This site poses a mixed chemical problem: it is mostly loops, with charged side chains and exposed backbone lying beside prolines and leucines, so a binder has to satisfy polar groups while covering greasy ones. The target is the tRNA methyltransferase TsaA from Methanomicrobiales, and the binder is a 93-residue miniprotein. All structures and binding effects here were computed, not measured.

Target: MTTVECVPIGFVRSPYRVRGDAPRQGRLVDTVAEIHIYDAYLPGLEDIERSSHLIVLYWLDRAERGLLRATPPGETRERGVFSTRSPARPNPIGLGIVDLVRRNGGVLVVRGLDALDGTPVLDIKPYSPEIDCIPGATGGWRIKKEAGSGAA

Starting binder: MSKYTKKIKKVIDRLAKEFPNFEFEYEKNGEHEAFFGTNKNTGVEYQFAYDPEDKTYKLFEIQNEGSNQQAKLLQQFKKVDDLEAAAREYLSR

The predicted pose of the binder on its target:
């Protein structure tokens, strides 16, 4: 019954215009995109260049909402939506981990963002290996090999 | 590749010839086998798979925004020939 209100802090400029344009794995594509931060939130960018990588939370504003079940690509049966990365969920929040290439005022130039052009940005956090990296983790919808992966 | 996935492969081989604007690929992840067909012009993507638990061939549309992905079930069939007929209709759109 309780609602929370989110206000976008900026938006994405990327070469991906419609659903299907963005690569399945943004981190394997060397495409540069921009995150434009609204003037009211510029003070929040102080010291952001100390981080080489950022966690970006964005709003999938084109997604169907309210679904509690989804089938991961490659599977045939539904799972509970929170065990998937389906965009069609109660709150369509996307999560990307990106390289911070540089900052020009209110514009962050990043690499590895898989969001569509115009996507609202909700929040940015520094990526911290000591907090965010769990090398031994298992499970998830993409726990196996990636066909055509260059990372080998 | 399972015997049922091989039946889907024969369908995929025919569809690939009939619809040159589609690109098809096979993926296996653990026990899960699927074919994906992507319209090179529009980006629309479909998934073809057999579900051994309910013994049906299933046709999905892939909905994605980068890494945010799901397979939305369109139809399911007992016979692979019915999957093929339905696939022709969707690929023709």
């Amino acid at each position: 019954m309780t609602t929370v209100e989110c206000v976008p802090i900026g938006f994405v400029r990327s070469p991906y215009r419609v659903r299907g344009d963005a690569p399945r794995q943004g981190r394997l594509v060397d495409t540069v995109a921009e995150i434009h931060i609204y003037d009211a939130y510029l003070p929040g960018l102080e010291d952001i260049e100390r981080s080489s990588h950022l966690i970006v939370l964005y709003w999938l504003d084109r997604a169907e909402r309210g679904l509690l079940r989804a089938t991961p690509p490659g599977e045939t049966r539904e799972r509970g939506v929170f065990s998937t990365r389906s965009p069609a969920r109660p709150n369509p929040i996307g999560l990307g981990i990106v390289d911070l290439v540089r900052r020009n005022g209110g514009v962050l130039v990043v690499r590895g963002l898989d969001a569509l052009d115009g996507t609202p940005v909700l929040d940015i956090k520094p990526y911290s290996p000591e907090i965010d990296c769990i090398p031994g983790a298992t499970g998830g919808w993409r726990i196996k090999k990636e066909a055509g992966s260059g990372a080998a | 590749m399972s015997k049922y996935t091989k039946k889907i492969k024969k369908v995929i081989d025919r569809l690939a010839k009939e619809f040159p604007n589609f690109e098809f690929e096979y993926e296996k992840n653990g026990e899960h086998e699927a074919f994906f067909g992507t319209n090179k012009n529009t980006g629309v993507e479909y998934q073809f798979a057999y579900d051994p638990e309910d013994k049906t061939y299933k046709l999905f549309e892939i909905q994605n925004e980068g890494s945010n992905q799901q397979a939305k079930l369109l139809q399911q069939f007992k016979k692979v020939d019915d999957l093929e007929a339905a696939a022709r209709e969707y690929l023709s759109r």

Swapped residues belong to the binder, and the partners they touch belong to the target.

## Trial 1

D54S changed a loop residue that grazed R77, and F60L shrank a ring resting on T71 and T76. Against the starting design, predicted binding was about the same, so neither was kept. S54 had no steady partner, L60 only brushed T71, and binder D51 lost its hydrogen bond to T76. Apparently those contacts were dispensable.

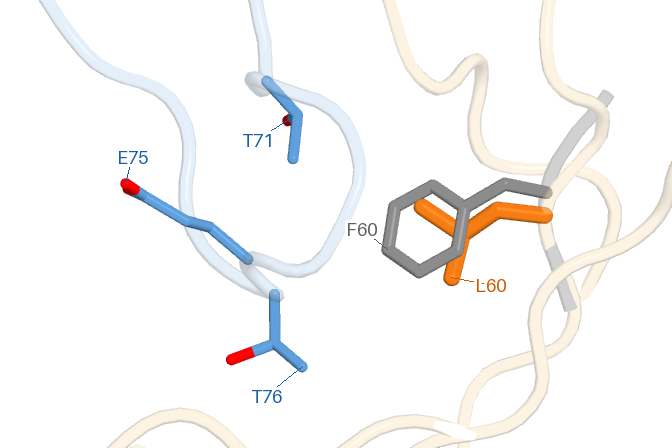
F60L near target T71, E75 and T76, with the old side chain gray, the new one orange and target residues blue. Dashes in these pictures mark polar contacts in a single prediction; the discussion ignores those that don't recur across predictions.

## Trial 2

D51F, F60T, N68Y and Q70N came together. D51 had bonded to T76 and R77, F60 covered T71 and T76, N68 hydrogen-bonded to Y58, and Q70 touched S86. The set was predicted to weaken binding greatly. No reliable pose emerged, so losing D51's salt bridge is only one possible cause.

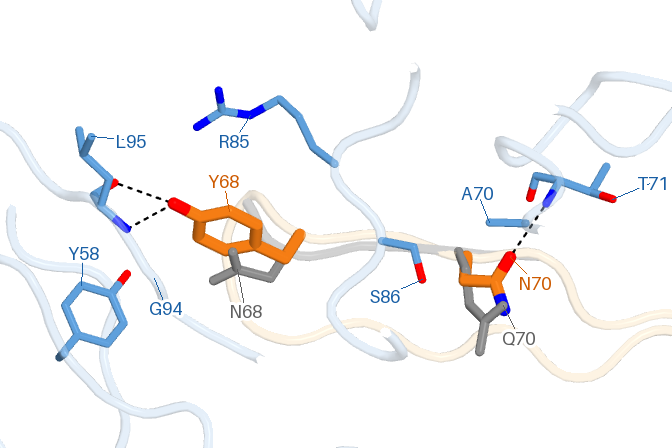
N68Y and Q70N near target Y58, R85, S86 and L95.

## Trial 3

E33S changed a residue without steady contacts, A49Y one grazing T76, and I62V one lying against P73. The variant showed a predicted loss in affinity. Y49 reached E75 and T76 and V62 retained P73, but binder H32 and Q47 lost packing on that loop. The tyrosine may have crowded its neighbors.

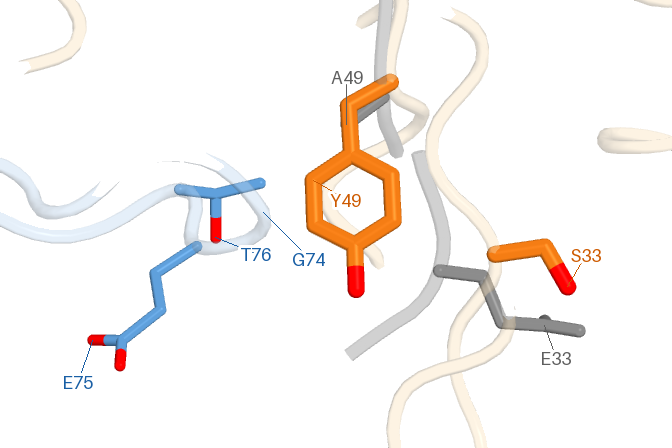
A49Y and E33S with target G74, E75 and T76.

## Trial 4

The swaps were E25Q, E45D, E53L and G66E. E25 had no steady partner, E45 and E53 paired with R24 and R77 respectively, and G66 skimmed A22–R24 and D114. For predicted binding, the combination was harmful. Q25 reached A147 and D45 added K144, but L53 lost the salt bridge. E66 pressed against Y58, L60 and D114, while binder N68 lost its bond to Y58. An acid beside target D114 was plausibly costly.

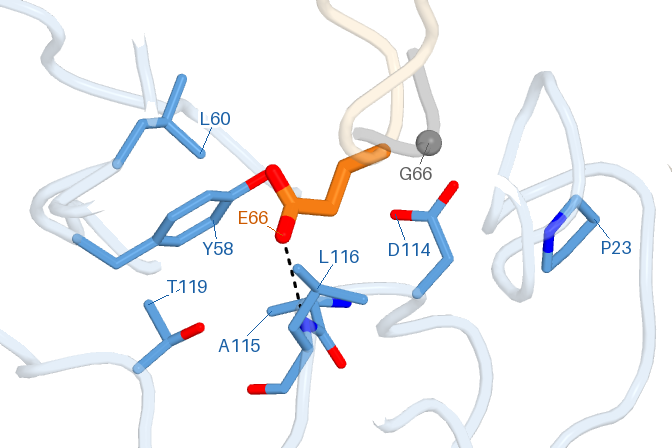
G66E among target Y58, L60, D114 and L116.

## Trial 5

E53K reversed the charge paired with R77, and G66D replaced the glycine near D114. Carrying both, the modelled complex appeared less stable. K53 still touched R77, and D66 hydrogen-bonded to Y58 but sat close to D114. Each swap brought like charges together, so either could have been responsible.

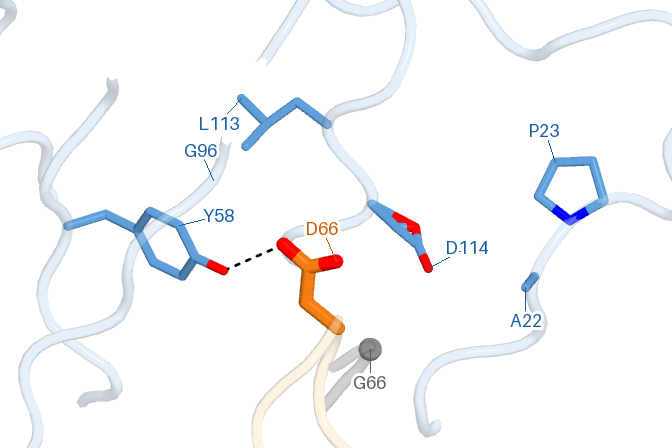
G66D beside target Y58 and D114.

## Trial 6

Q63D and N64Y replaced residues with only glancing contacts around R19, and Q70R replaced one resting on S86. This variant was predicted to bind tighter and became the working design. D63 formed a salt bridge with R19, and R70 with target E64. Binder Y64 hydrogen-bonded to the G20 backbone and packed against R24. Matched charges and added packing probably helped, though no swap was isolated.

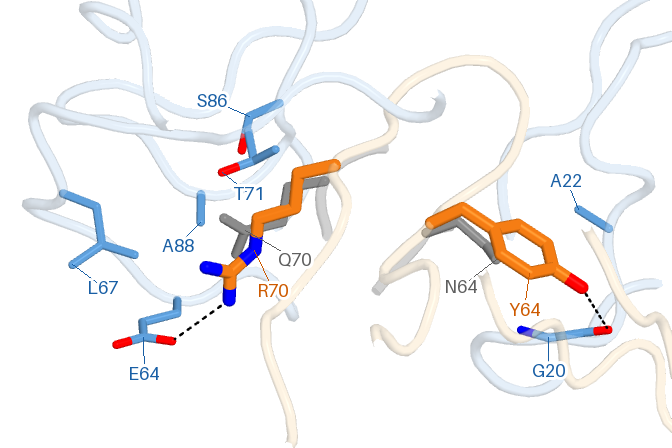
Q70R and N64Y with target G20, A22, E64 and S86.

## Trial 7

K28N changed a residue without steady contacts, and Q47Y one hydrogen-bonded to the G74 and E75 backbone. The calculations predicted weaker binding. Y47 kept those bonds and added P72 and P73, while binder Q69 lost W141. The contacts did not clearly explain the decline.

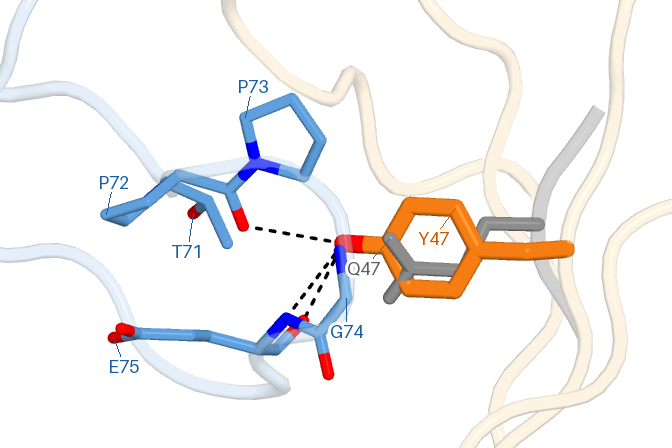
Q47Y along target T71 through E75.

## Trial 8

E27A, D51L and E65K removed acids paired with R142, R77 and R19 respectively, and I62M altered a P73 contact. The result was a large predicted loss in affinity, with no dependable pose. Stripping several acids from an arginine-rich interface was a likely cause.

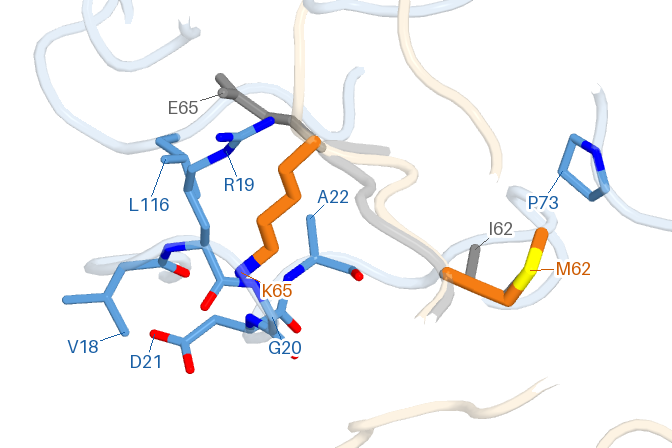
E65K and I62M laid onto the earlier design's pose, near target R19, P73 and L116.

## Trial 9

Y26T, E27Y, Q47R and Y64W came together. Y26 had no steady partner, E27 paired with R142, Q47 held the G74–E75 backbone, and Y64 touched G20 and R24. The set was very harmful to predicted binding. Y27 traded its salt bridge for packing on K144 and K145, and W64 stayed near R24. R47 still bonded to the loop, but binder H32 and F36 lost their packing there, suggesting a disturbed fit.

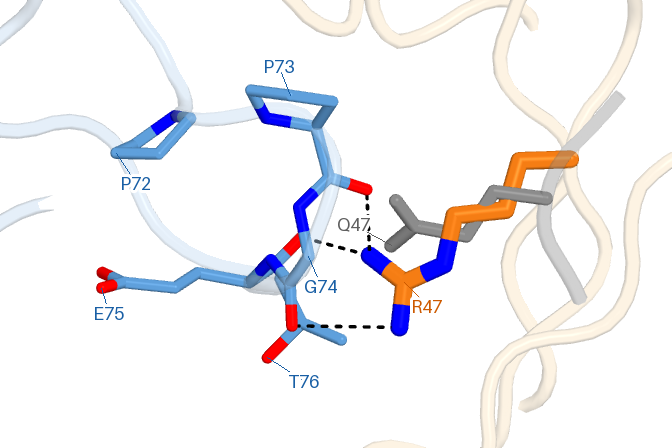
Q47R along target P72 through T76.

## Trial 10

The swaps were E25K, E53K, E65D and Q69Y. E25 lacked steady contacts, E53 touched R77, E65 reached R19, L60 and L116, and Q69 touched R24, P73 and W141 while pairing with the R85–S86 backbone. The predicted complex looked less stable. D65 kept only L60, and Y69 only P73 and R85. Aspartate may have been too short, and the new lysines made the binder more positive.

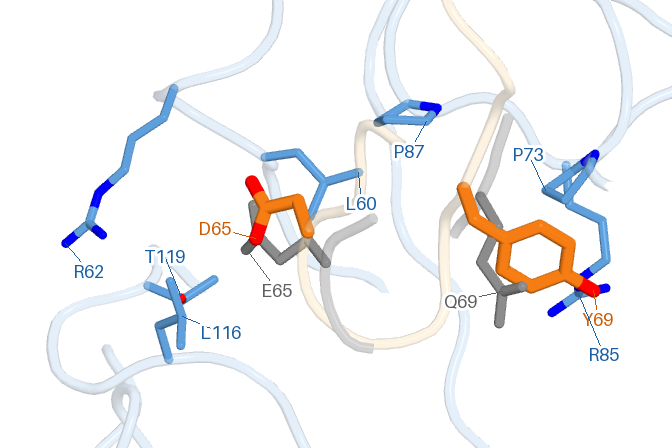
Q69Y and E65D with target L60, P73, R85 and L116.

## Trial 11

S67N changed a residue whose backbone bonded to D114, and Q69A trimmed the side chain touching R24, P73 and W141. The variant was predicted to bind tighter, and both swaps entered the working design. N67 kept its bond. A69 lost R24 and W141 but retained P73 and the R85–S86 backbone pairing. No new contact explained the gain; perhaps a small side chain let the strand settle more easily.

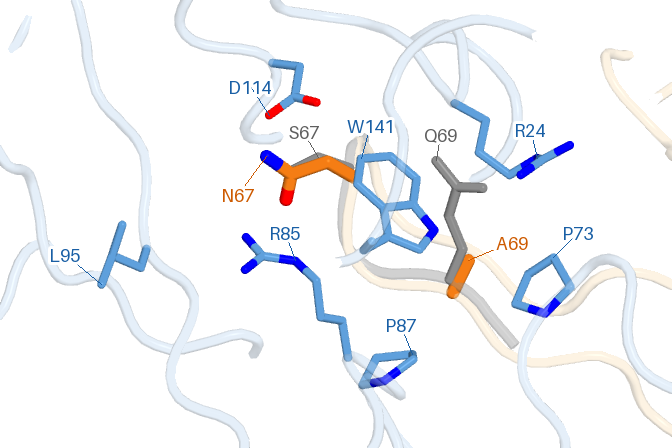
Q69A and S67N with target R24, P73, R85 and D114.

## Trial 12

E65Y, N67S, N68Y and K72L came together. E65 had paired with R19 and touched L60 and L116, N67 bonded to D114, N68 met Y58, L60 and P87, and K72 had no steady partner. The set was predicted to strengthen binding and was carried forward.

Y65 spread over R19, L60, P87 and L116, hydrogen-bonding to the D61 and R62 backbone. Y68 packed on L60, R85, P87 and G94 and bonded to the L95 backbone. S67 held D114, while L72 made no steady contact. Tyrosine probably suited this patch because it can cover hydrophobic surface while satisfying backbone groups. Trial 2 had also included N68Y, with different companions.

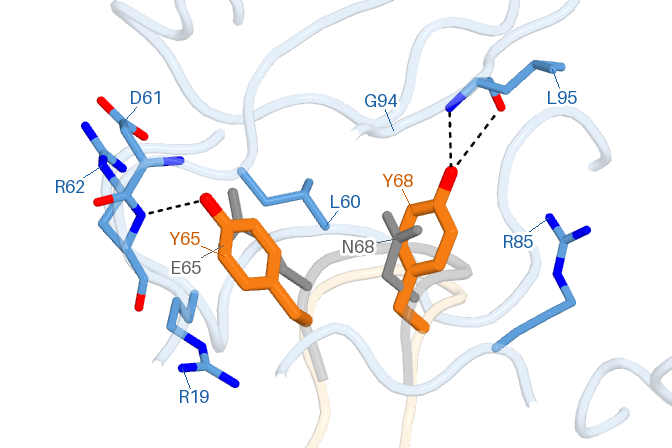
E65Y and N68Y among target R19, L60, R62 and L95.

## Trial 13

Y65E and Y68N removed both rings around L60 and P87, and R70M removed the partner of target E64. Predicted affinity fell. E65 regained its R19 salt bridge and M70 packed on A70, S86 and A88, but this apparently did not repay the lost ring packing, backbone bonds and arginine pairing.

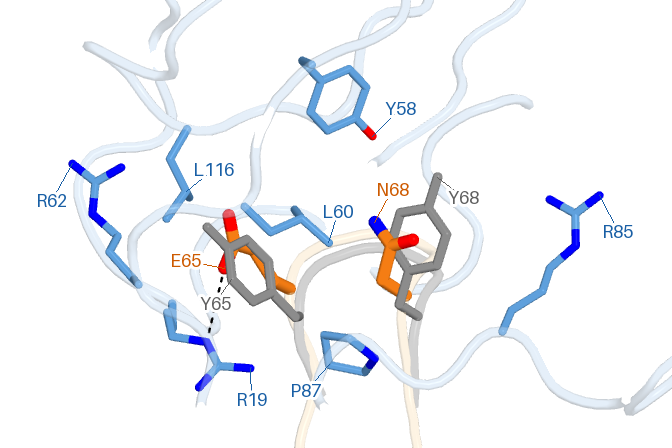
Y65E and Y68N with target R19, L60, P87 and L116.

## Trial 14

K58Y replaced a positive charge close to R77, and A69L enlarged the residue on P73. For modelled binding, the pair was detrimental. Y58 of the binder packed on T76, L69 kept alanine's partners, and binder E53 lost R77. Bulk at 69 may have hurt, though the contacts left the cause open.

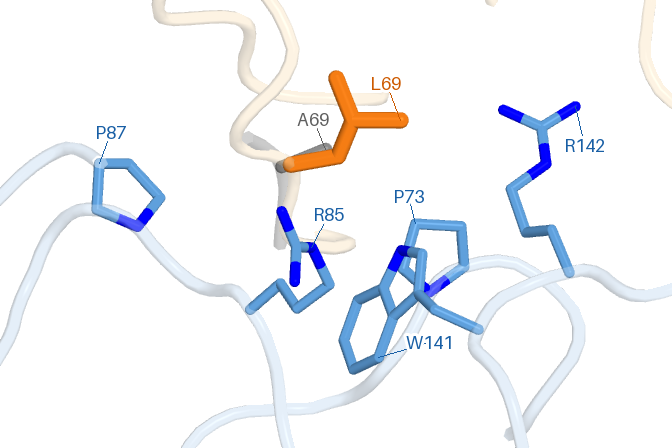
A69L near target P73, R85 and W141.

## Trial 15

The swaps were H32N, Y68N, A69Q and L72K. H32 touched E75, Y68 reached from L60 to L95, A69 met P73 and R85, and L72 had no steady partner. The computed complex appeared less stable. N32 retained E75 and Q69 added W141 and K144, but N68 kept only L60 and P87. As in trial 13, losing that tyrosine plausibly contributed.

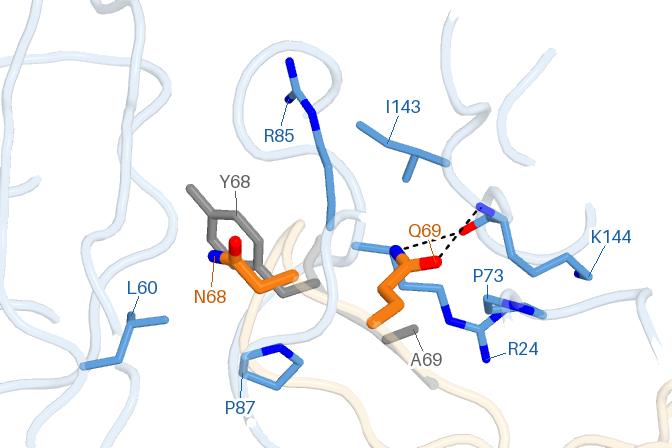
Y68N and A69Q with target L60, P73, R85 and K144.

## Trial 16

E45L, D63A and R70Y removed salt bridges to R24 and K144, to R19, and to target E64, respectively. The variant was predicted to bind far more weakly. L45 still touched R24, A63 only grazed R19, and Y70 hydrogen-bonded to E64, while binder A69 lost its backbone pairing with R85. Neutral contacts seemed poor substitutes for these charge pairs.

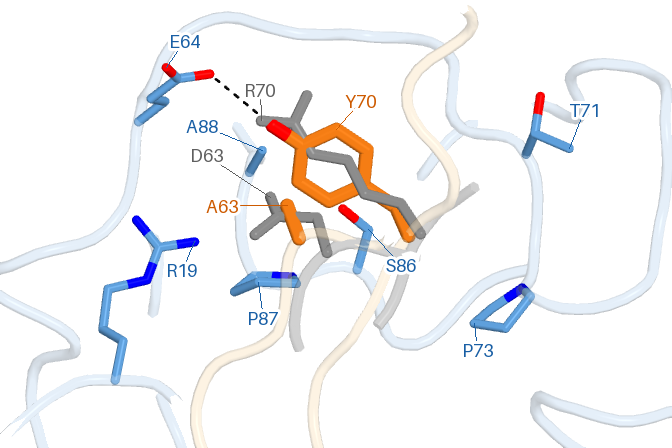
R70Y and D63A with target R19, E64, S86 and A88.

## What this target wants

The best design came from trial 12 and was predicted to bind far better than the start, with a confidently modelled interface. It carried Q63D, N64Y, E65Y, N68Y, Q69A, Q70R and K72L.

Final binder: MSKYTKKIKKVIDRLAKEFPNFEFEYEKNGEHEAFFGTNKNTGVEYQFAYDPEDKTYKLFEIDYYGSYARALLLQQFKKVDDLEAAAREYLSR

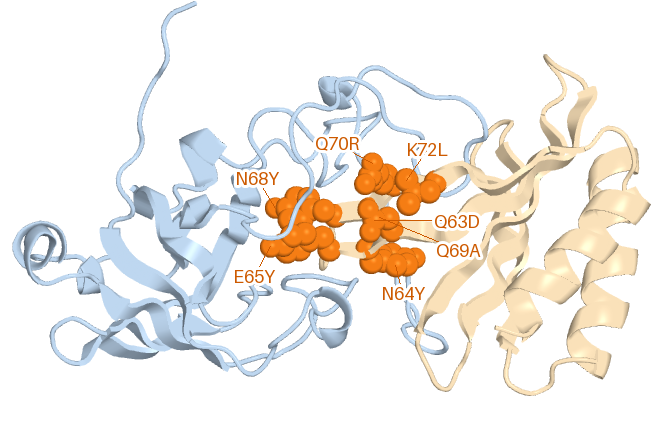
The final complex, with the target pale blue, the binder pale orange and side chains that differ from the start as orange spheres.

Since swaps always came in groups, advice on single positions is inference. The predictions favored tyrosines at binder 65 and 68 over target L60 and P87, and another at 64 against R24. They favored alanine at 69, with binder 69 and 71 pairing backbones with target R85 and T71, and retaining binder Q47 along the G74–E75 backbone.

Around that core, they favored matched charges: binder acids at 45 for R24 and K144, at 51 and 53 for R77, and at 63 for R19, plus arginine at 70 for target E64. They disfavored sets that removed these pairs, put an acid at binder 66 beside target D114, or added bulk at binder 47, 49 or 69. Extra contacts alone did not reliably improve predicted binding.